Student: The target is a CoA binding domain protein from Bacillota, with the sequence: MFANDILKNNQTFAVIGVSPDPEKYSYRIFKRLLENGYQTYGISPRYENIDGIPIYPDLSSVPAKIEVAVFVVNPKIGATYVTQCQEAGVQYLWMQPGTYDDALIDTLSQSQIPYVLDCILQRCPEK

The starting minibinder is: DEELEEELRELIEELEQRIRISLRILQDYRENGPGSQFAYENYPEEEGERRLRIFLRYQAKQMLKMVEDFLAR

Predicted starting complex, target first:
């Protein structure tokens, strides 16, 4: 599974773990995807709005079909989202550095959702 | 074969990108510590190092699998 193919062939992304703090990687990733023209939805149980953009508490509440779910949370929290991704029909999982351990990788493999272990900020150019 | 050569070129480009990304993450960790690419939650330095080791190990595993899949064609 090549990361560039995921970015080339999909338009609708969820960022799991968004934060309104510009110093956080989850904020930077959220903005970077928007800047690159992707339909990007932020997922967080803690925030309802970031920079005037609505944020959703879970994948089921997003008013669009999510093609790629980007994980920007620790592995324990990320594990709770895998079932949500399955139920939402997410086509690809994108795991940021530091978001997985051996147990989560086993869970991802059992889910049968294709996944990549890569970095949005390194693959998507600044605009 | 033109199709095979194209597939090999794409594989090599992907491996090069993964190596470059891995080196940048390692450099960022060395320069900025556990607050670097892994700092989306507050956690201690030993957790940051553990996450870095896991990241590098799985990058190596995925790159090896990509090569193996190409060779099995």
């Amino acid at each position: 599974m090549f990361a560039n193919d995921i970015l080339k062939n999909n338009q609708t992304f969820a960022v799991i773990g968004v934060s309104p703090d510009p110093e956080k990687y989850s904020y930077r990733i959220f903005k970077r995807l928007l800047e690159n023209g992707y339909q990007t939805y932020g997922i967080s149980p803690r925030y309802e709005n970031i920079d005037g953009i609505p944020i959703y508490p879970d994948l089921s509440s997003v008013p669009a079909k999510i093609e790629v779910a980007v994980f920007v949370v620790n592995p324990k929290i990320g594990a709770t989202y895998v079932t949500q991704c399955q139920e939402a029909g997410v086509q690809y999982l994108w795991m940021q550095p530091g978001t997985y351990d051996d147990a989560l990788i086993d869970t991802l493999s059992q889910s049968q959702i294709p996944y990549v272990l890569d970095c949005i900020l390194q693959r998507c150019p600044e605009k | 074969d033109e199709e095979l050569e194209e597939e090999l070129r794409e594989l090599i480009e992907e491996l090069e990108q993964r190596i470059r990304i891995s080196l940048r993450i390692l450099q960022d960790y060395r320069e900025n510590g556990p607050g670097s690419q892994f700092a989306y939650e507050n956690y201690p330095e030993e957790e940051g190092e553990r996450r870095l080791r896991i990241f590098l190990r799985y990058q190596a595993k995925q790159m090896l699998k990509m090569v193996e899949d190409f060779l099995a064609r």

Tutor: All structures and binding effects here are computed estimates, untested by experiment.

Student: In the first trial, would the binder replacements D to E at position 28 and Q to E at position 37 disrupt binding?

Tutor: No, predicted binding looks undisturbed. The longer E28 hydrogen-bonds to target Y25, which D28 only grazes, and binder loop residue 37 rests against that ring either way. The new bond brings no clear advantage, so the starting design remains the incumbent, the best so far.

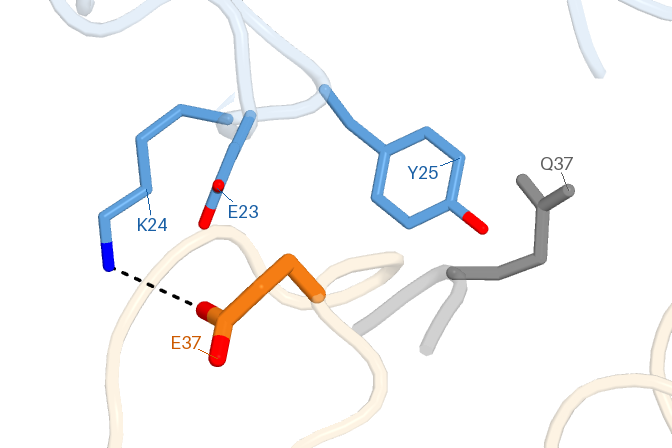
Q to E at position 37 is overlaid near target K24 and Y25, with the old side chain gray, the new orange and target residues blue. Each close-up shows one of several predicted models, with close polar atoms joined by dashes; the discussion ignores those that don't recur across predictions.

Student: Is combining Q to N at position 17, F to Y at position 38 and Q to F at position 59 harmful or helpful?

Tutor: Very harmful, the predictions suggest. In the incumbent, Q17 hydrogen-bonds to target N4 and R123, F38 lies against target P97 and G98, and Q59 bonds to the target's L117 backbone. The variant cannot be placed reliably, so no new contacts explain the loss.

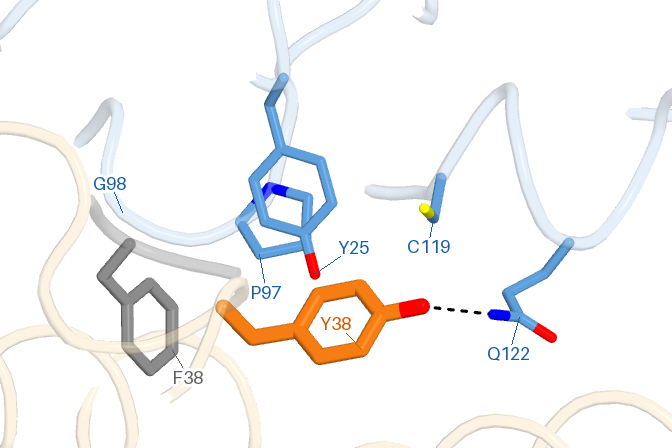
F to Y at position 38 is shown near target P97 and G98.

Student: What do Q to E at position 17 and R to Q at position 51 do to the strength of the complex?

Tutor: Nothing notable, as modelled. E17 gives up the hydrogen bonds to target N4 and R123, while Q51 keeps target G98 but leaves P75. Binder Y43 picks up target N74. The lost contacts seem dispensable or compensated, and the incumbent stays.

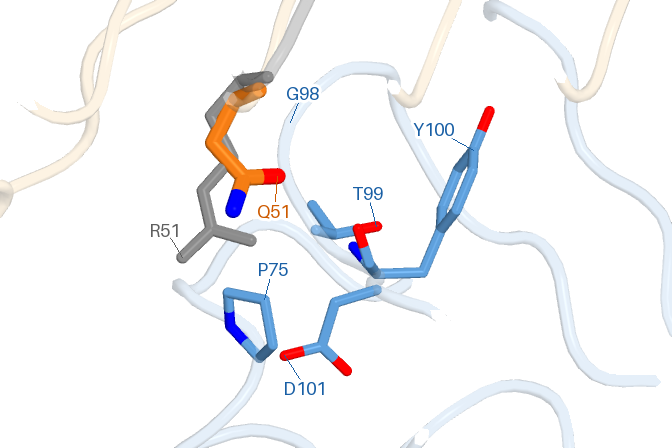
R to Q at position 51 is shown near target P75 and G98.

Student: Characterise the binding outcome of D to E at position 28, Y to F at position 40 and Q to I at position 62.

Tutor: Improved predicted binding, making this the incumbent. E28 hydrogen-bonds to target Y25. Lacking a hydroxyl, F40 trades a backbone bond to target G98 for packing, and still touches V72, V73 and T99. I62 offers target L117 a nonpolar partner, which plausibly suits leucine better than glutamine does. Binder R18 also gains a salt bridge to target D118. The trial singles out no one replacement.

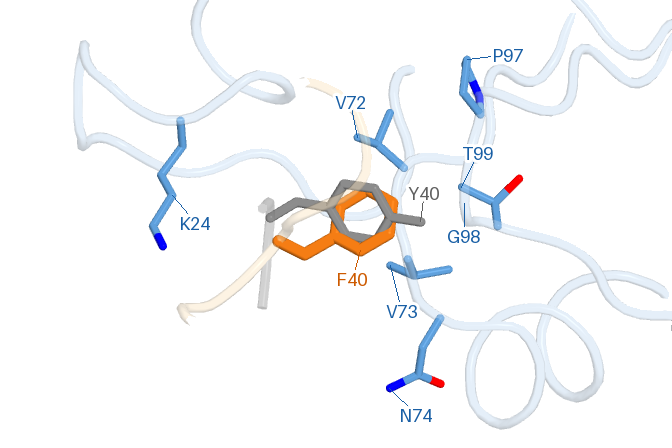
Y to F at position 40 is shown near target V72, V73, G98 and T99.

Student: Do E to D at position 28, F to Y at position 40 and Y to G at position 58 undermine what the incumbent does well?

Tutor: Yes, they severely undermine predicted binding. The restored D28 and Y40 both contact the target, but G58 loses the tyrosine's packing against target Y100, I105 and L117 and its bond to D102. That is the likeliest cause, and glycine may also loosen the binder's second helix.

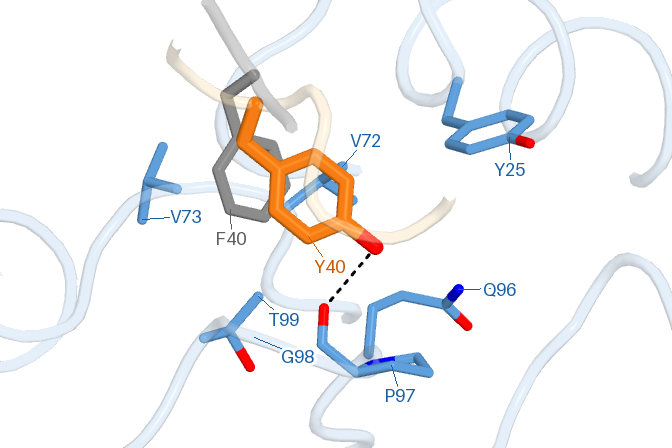
F to Y at position 40 is shown near target V72, P97 and G98.

Student: Do R to S at position 51, R to K at position 57 and Q to Y at position 59 favour binding or disfavour it?

Tutor: They are predicted to disfavour it strongly. S51 loses arginine's hydrogen bond to the target's G98 backbone. Yet K57 keeps the salt bridge to target D102, Y59 keeps the backbone bond to target L117, and contacts appear elsewhere. These changes hardly explain so large a drop.

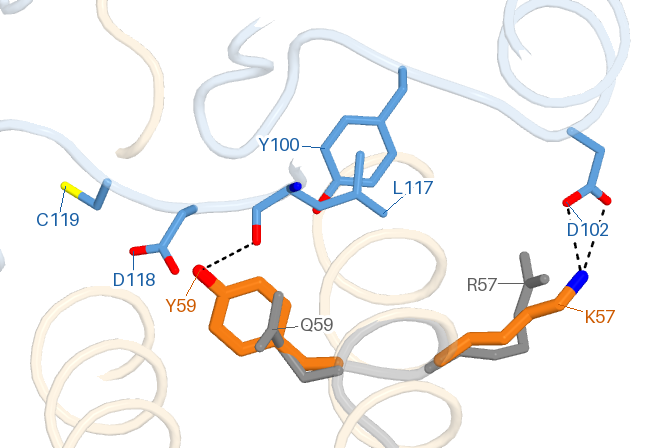
Q to Y at position 59 and R to K at position 57 are shown near target D102 and L117.

Student: Would Q to E at position 17 and R to K at position 18 disrupt binding?

Tutor: No, they enhance predicted binding, and both enter the incumbent. On the first helix, K18 keeps arginine's bond to the target's L117 backbone and its salt bridge to D118. E17 loses its hydrogen bonds, but its negative charge may ease the repulsion between binder position 18 and target R123. Elsewhere, F40 gains target N74 and R51 loses its bond to target G98, so the cause is uncertain.

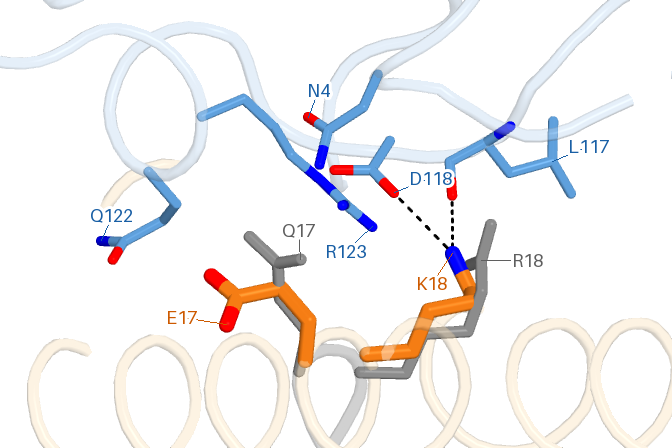
R to K at position 18 and Q to E at position 17 are shown near target D118 and R123.

Student: Is a trial of E to D at position 10, F to Y at position 38 and I to F at position 54 harmful or helpful?

Tutor: Apparently very harmful to modelled binding. Position 10 stays peripheral. Y38 leaves target G98 and reaches Y25, C119 and Q122, while F54 extends onto target D102. Meanwhile R57 loses its salt bridge to that aspartate, F40 loses target V72, and E41 loses target N74. The larger side chains may displace useful neighbours.

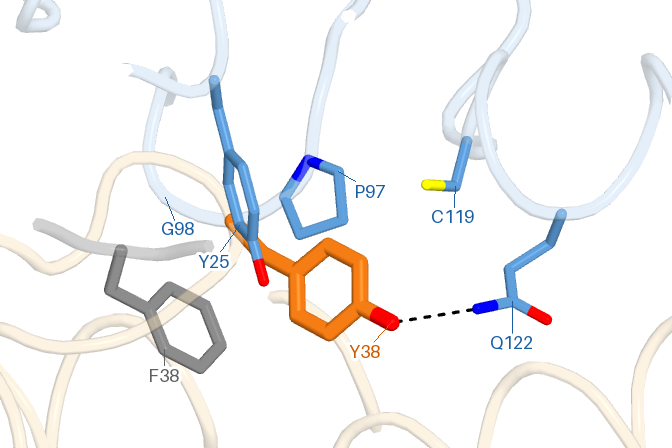
F to Y at position 38 is shown near target Y25, P97, C119 and Q122.

Student: What do E to F at position 28, Q to K at position 37 and R to L at position 51 do to the complex's strength?

Tutor: They are expected to weaken it. F28 exchanges a hydrogen bond, here to target Q122, for packing against Y25. K37 leaves that tyrosine, and binder E41 loses its bond to target N74. L51 adds target P75, but the extra nonpolar contact seems not to repay the losses.

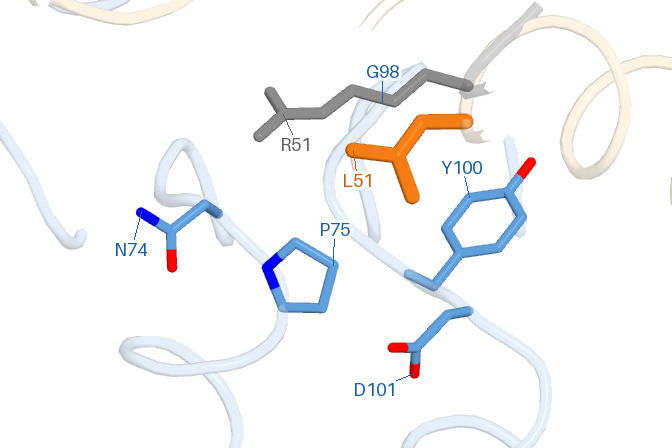
R to L at position 51 is shown near target P75 and G98.

Student: Characterise the outcome of Q to R at position 37, P to T at position 44 and Y to H at position 58.

Tutor: Impaired binding, by prediction. R37 stays against target Y25 and adds a backbone hydrogen bond, while position 44 remains off the interface. H58 keeps most of tyrosine's contacts but no longer packs against target D102. Its smaller, more polar ring may cover this patch less well, though F40 also loses target N74.

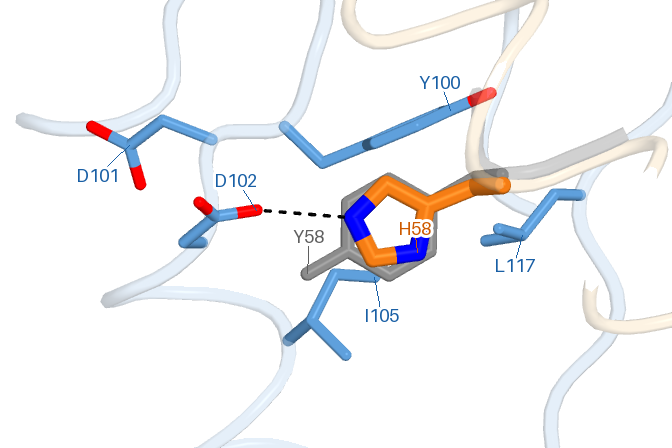
Y to H at position 58 is shown near target Y100, D102, I105 and L117.

Student: Do G to P at position 33, G to K at position 35, E to I at position 45 and F to Y at position 55 undermine the incumbent?

Tutor: No, they build on its predicted binding, and all are carried forward. P33 and I45 make no lasting target contact, K35 only brushes target E23 and Y25, and Y55 sits against target P97 as phenylalanine does. Replacing flexible glycines may settle the binder's loop: Q37 gains target Q96 and P97, and E41 swaps target N74 for a salt bridge to R46, although F40 loses target T99.

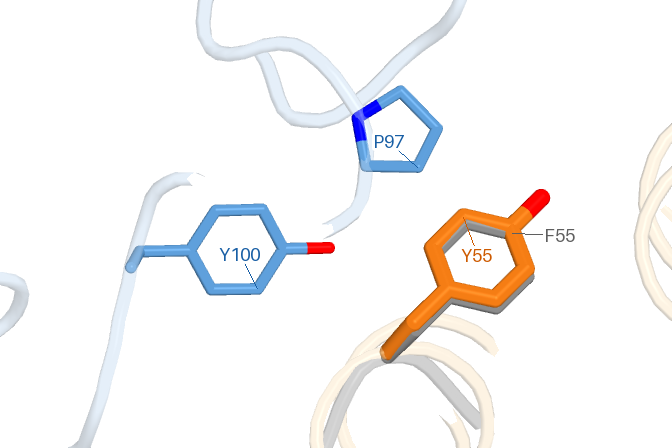
F to Y at position 55 is shown near target P97 and Y100.

Student: Do Q to E at position 37, R to T at position 51 and M to D at position 66 favour binding or disfavour it?

Tutor: They heavily disfavour it in the model, and the binder shifts. E37 leaves target Y25, Q96 and P97 for a salt bridge with K24, while T51 keeps target G98. D66 nearly loses methionine's contact with target F2; a short, charged side chain is probably a poor partner for that ring.

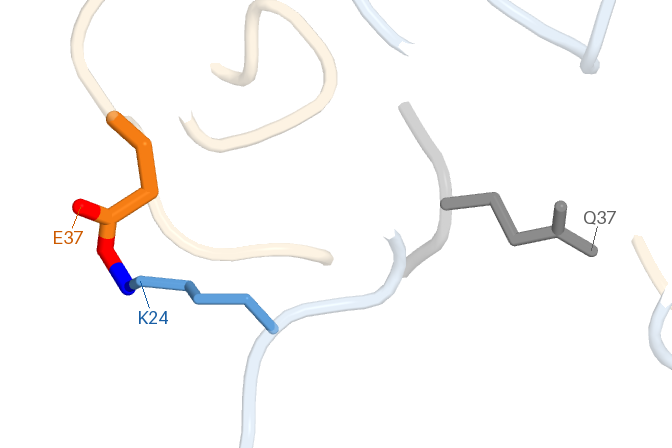
Q to E at position 37 is overlaid near target K24.

Student: Would E to D at position 10, E to D at position 14 and F to Y at position 38 disrupt binding?

Tutor: Yes, predicted binding is badly disrupted, and the binder moves. D14 keeps the salt bridge to target R123, but both shortened acids lose target F2. Y38 exchanges target G98 for Y25. Each trial containing Y38 so far fares much worse, which casts suspicion on the hydroxyl without isolating it.

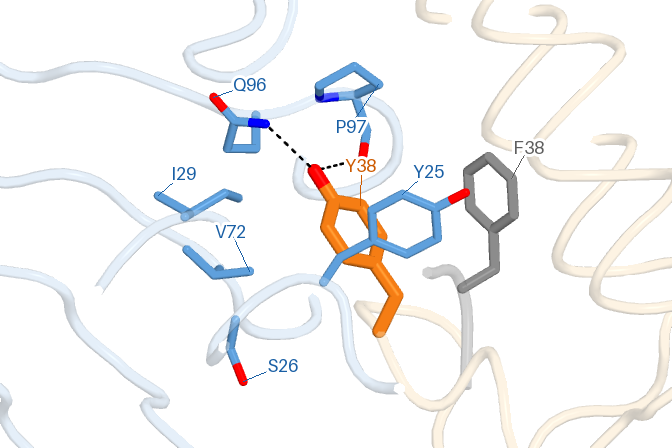
F to Y at position 38 is overlaid near target Y25 and P97.

Student: Is E to D at position 41 with Y to F at position 58 harmful or helpful?

Tutor: Neither, according to the predictions, so the incumbent stands. D41 loses the salt bridge to target R46. F58 loses the hydrogen bond to target D102 but still covers Y100, I105 and L117, suggesting that the ring matters more than its hydroxyl.

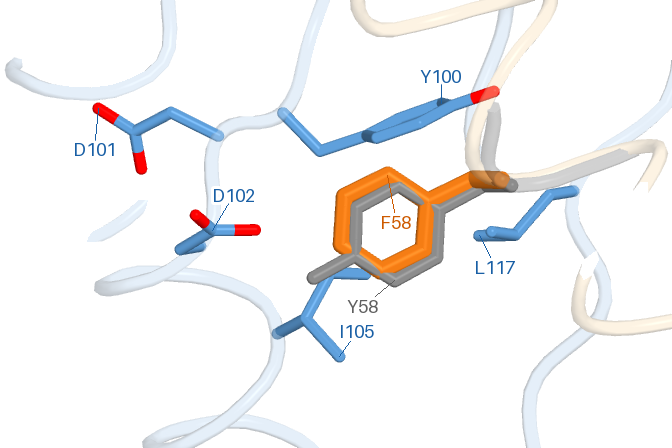
Y to F at position 58 is shown near target Y100, D102, I105 and L117.

Student: What happens to the complex's strength with E to A at position 17, I to R at position 21, E to R at position 41 and Q to M at position 59?

Tutor: Its computed strength falls sharply. No dependable arrangement emerges, so only the old contacts offer clues. I21 lies against target Q122 and R123, and E41 pairs with target R46, so both new arginines could meet repulsion. Methionine also lacks the amide with which Q59 can bond to the target's L117 backbone.

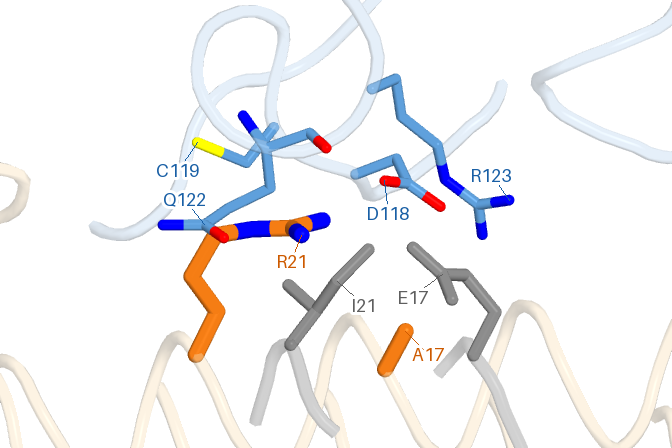
I to R at position 21 and E to A at position 17 are laid onto the incumbent's pose near target Q122 and R123.

Student: Characterise the outcome of E to Y at position 17, K to W at position 18, I to D at position 25 and F to N at position 40.

Tutor: Greatly impaired binding is predicted. Y17 gains hydrogen bonds to target D118 and R123, but W18 forfeits lysine's salt bridge and backbone bond. D25 loses target C119, and N40 lets go of target V73, N74 and G98. Losing both charge pairing and nonpolar packing probably outweighs the gain.

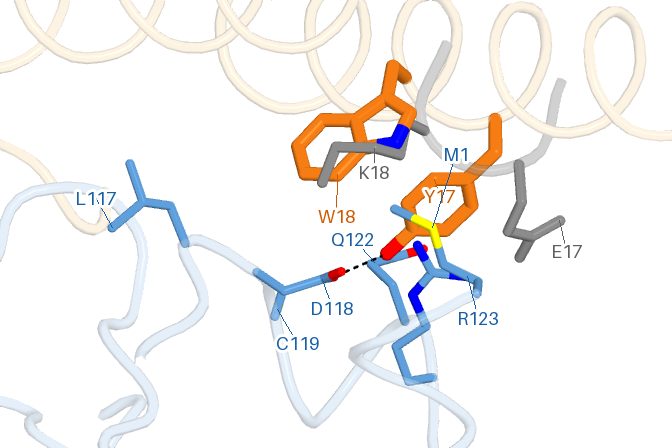
K to W at position 18 and E to Y at position 17 are shown near target D118 and R123.

Student: Do E to S at position 41 and Y to P at position 58 undermine the incumbent?

Tutor: Yes, predicted binding suffers greatly, and the binder's placement is uncertain. Losing E41's salt bridge to target R46 is tolerated in the D41 variant, so proline is the stronger suspect. It removes the ring covering target Y100, I105 and L117 and may distort the second helix.

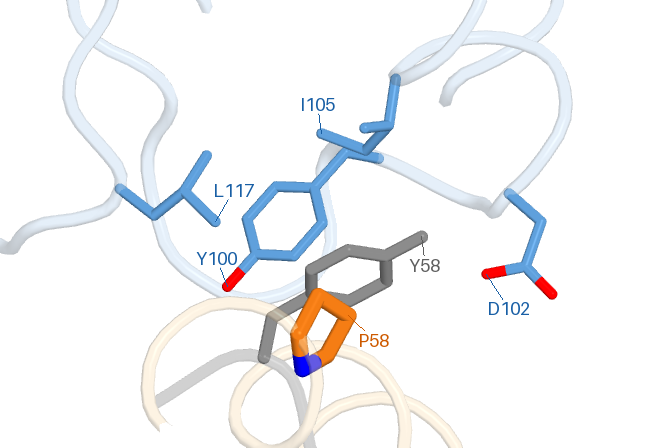
Y to P at position 58 is shown near target Y100, I105 and L117.

Student: Do N to G at position 42 and Y to F at position 58 favour binding or disfavour it?

Tutor: Neither, it seems from the model, and the incumbent is kept. Loop position 42 has no stable target contact either way. F58 again preserves the packing without bonding to target D102, further evidence that this hydroxyl is optional.

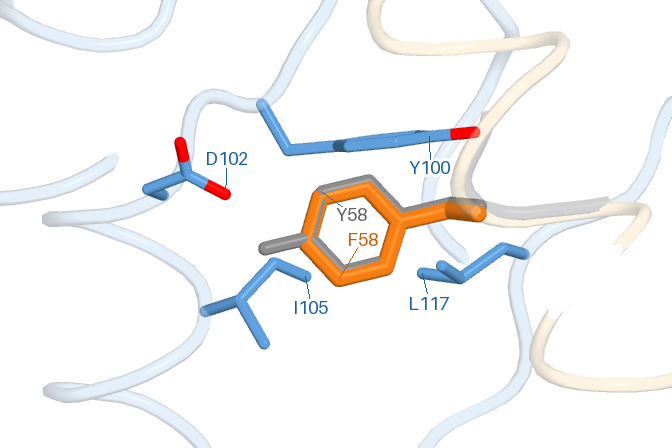
Y to F at position 58 is shown beside target Y100, D102 and L117.

Student: Which design is best overall?

Tutor: The incumbent from the eleventh trial, with a confidently modelled interface and far better predicted binding than the start. It carries E17, K18, E28, P33, K35, F40, I45, Y55 and I62: DEELEEELRELIEELEEKIRISLRILQEYRENPPKSQFAFENYPIEEGERRLRIYLRYQAKIMLKMVEDFLAR

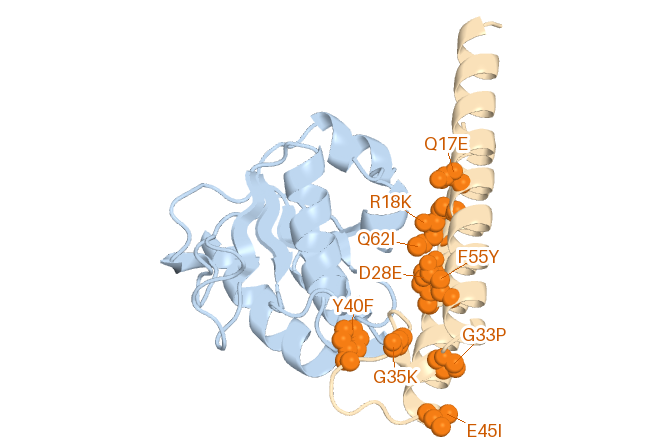
The whole final complex shows the target in pale blue and the binder in pale orange, with side chains that differ from the start as orange spheres.

Student: What does this target want from a binder?

Tutor: The predictions favour broad nonpolar packing, most clearly Y or F at binder position 58 against target Y100, I105 and L117. The best design also places F38 and Y55 on target P97, F40 on target V73, N74 and G98, and I62 on target L117. Its I21, I25 and M66 cover target R123, C119 and F2, respectively.

Around that packing, the favoured design pairs binder E14, K18 and R57 with the oppositely charged target R123, D118 and D102. Binder E28, Q37 and Q59 hydrogen-bond to target Y25, Q96 and the L117 backbone, and a less flexible loop may help.

The predictions argue against glycine or proline at binder position 58, tyrosine at 38, and charged or small polar residues at 21, 25, 40 and 66, though all of these come from combined replacements. They favour preserving the existing fit over adding contacts at its expense.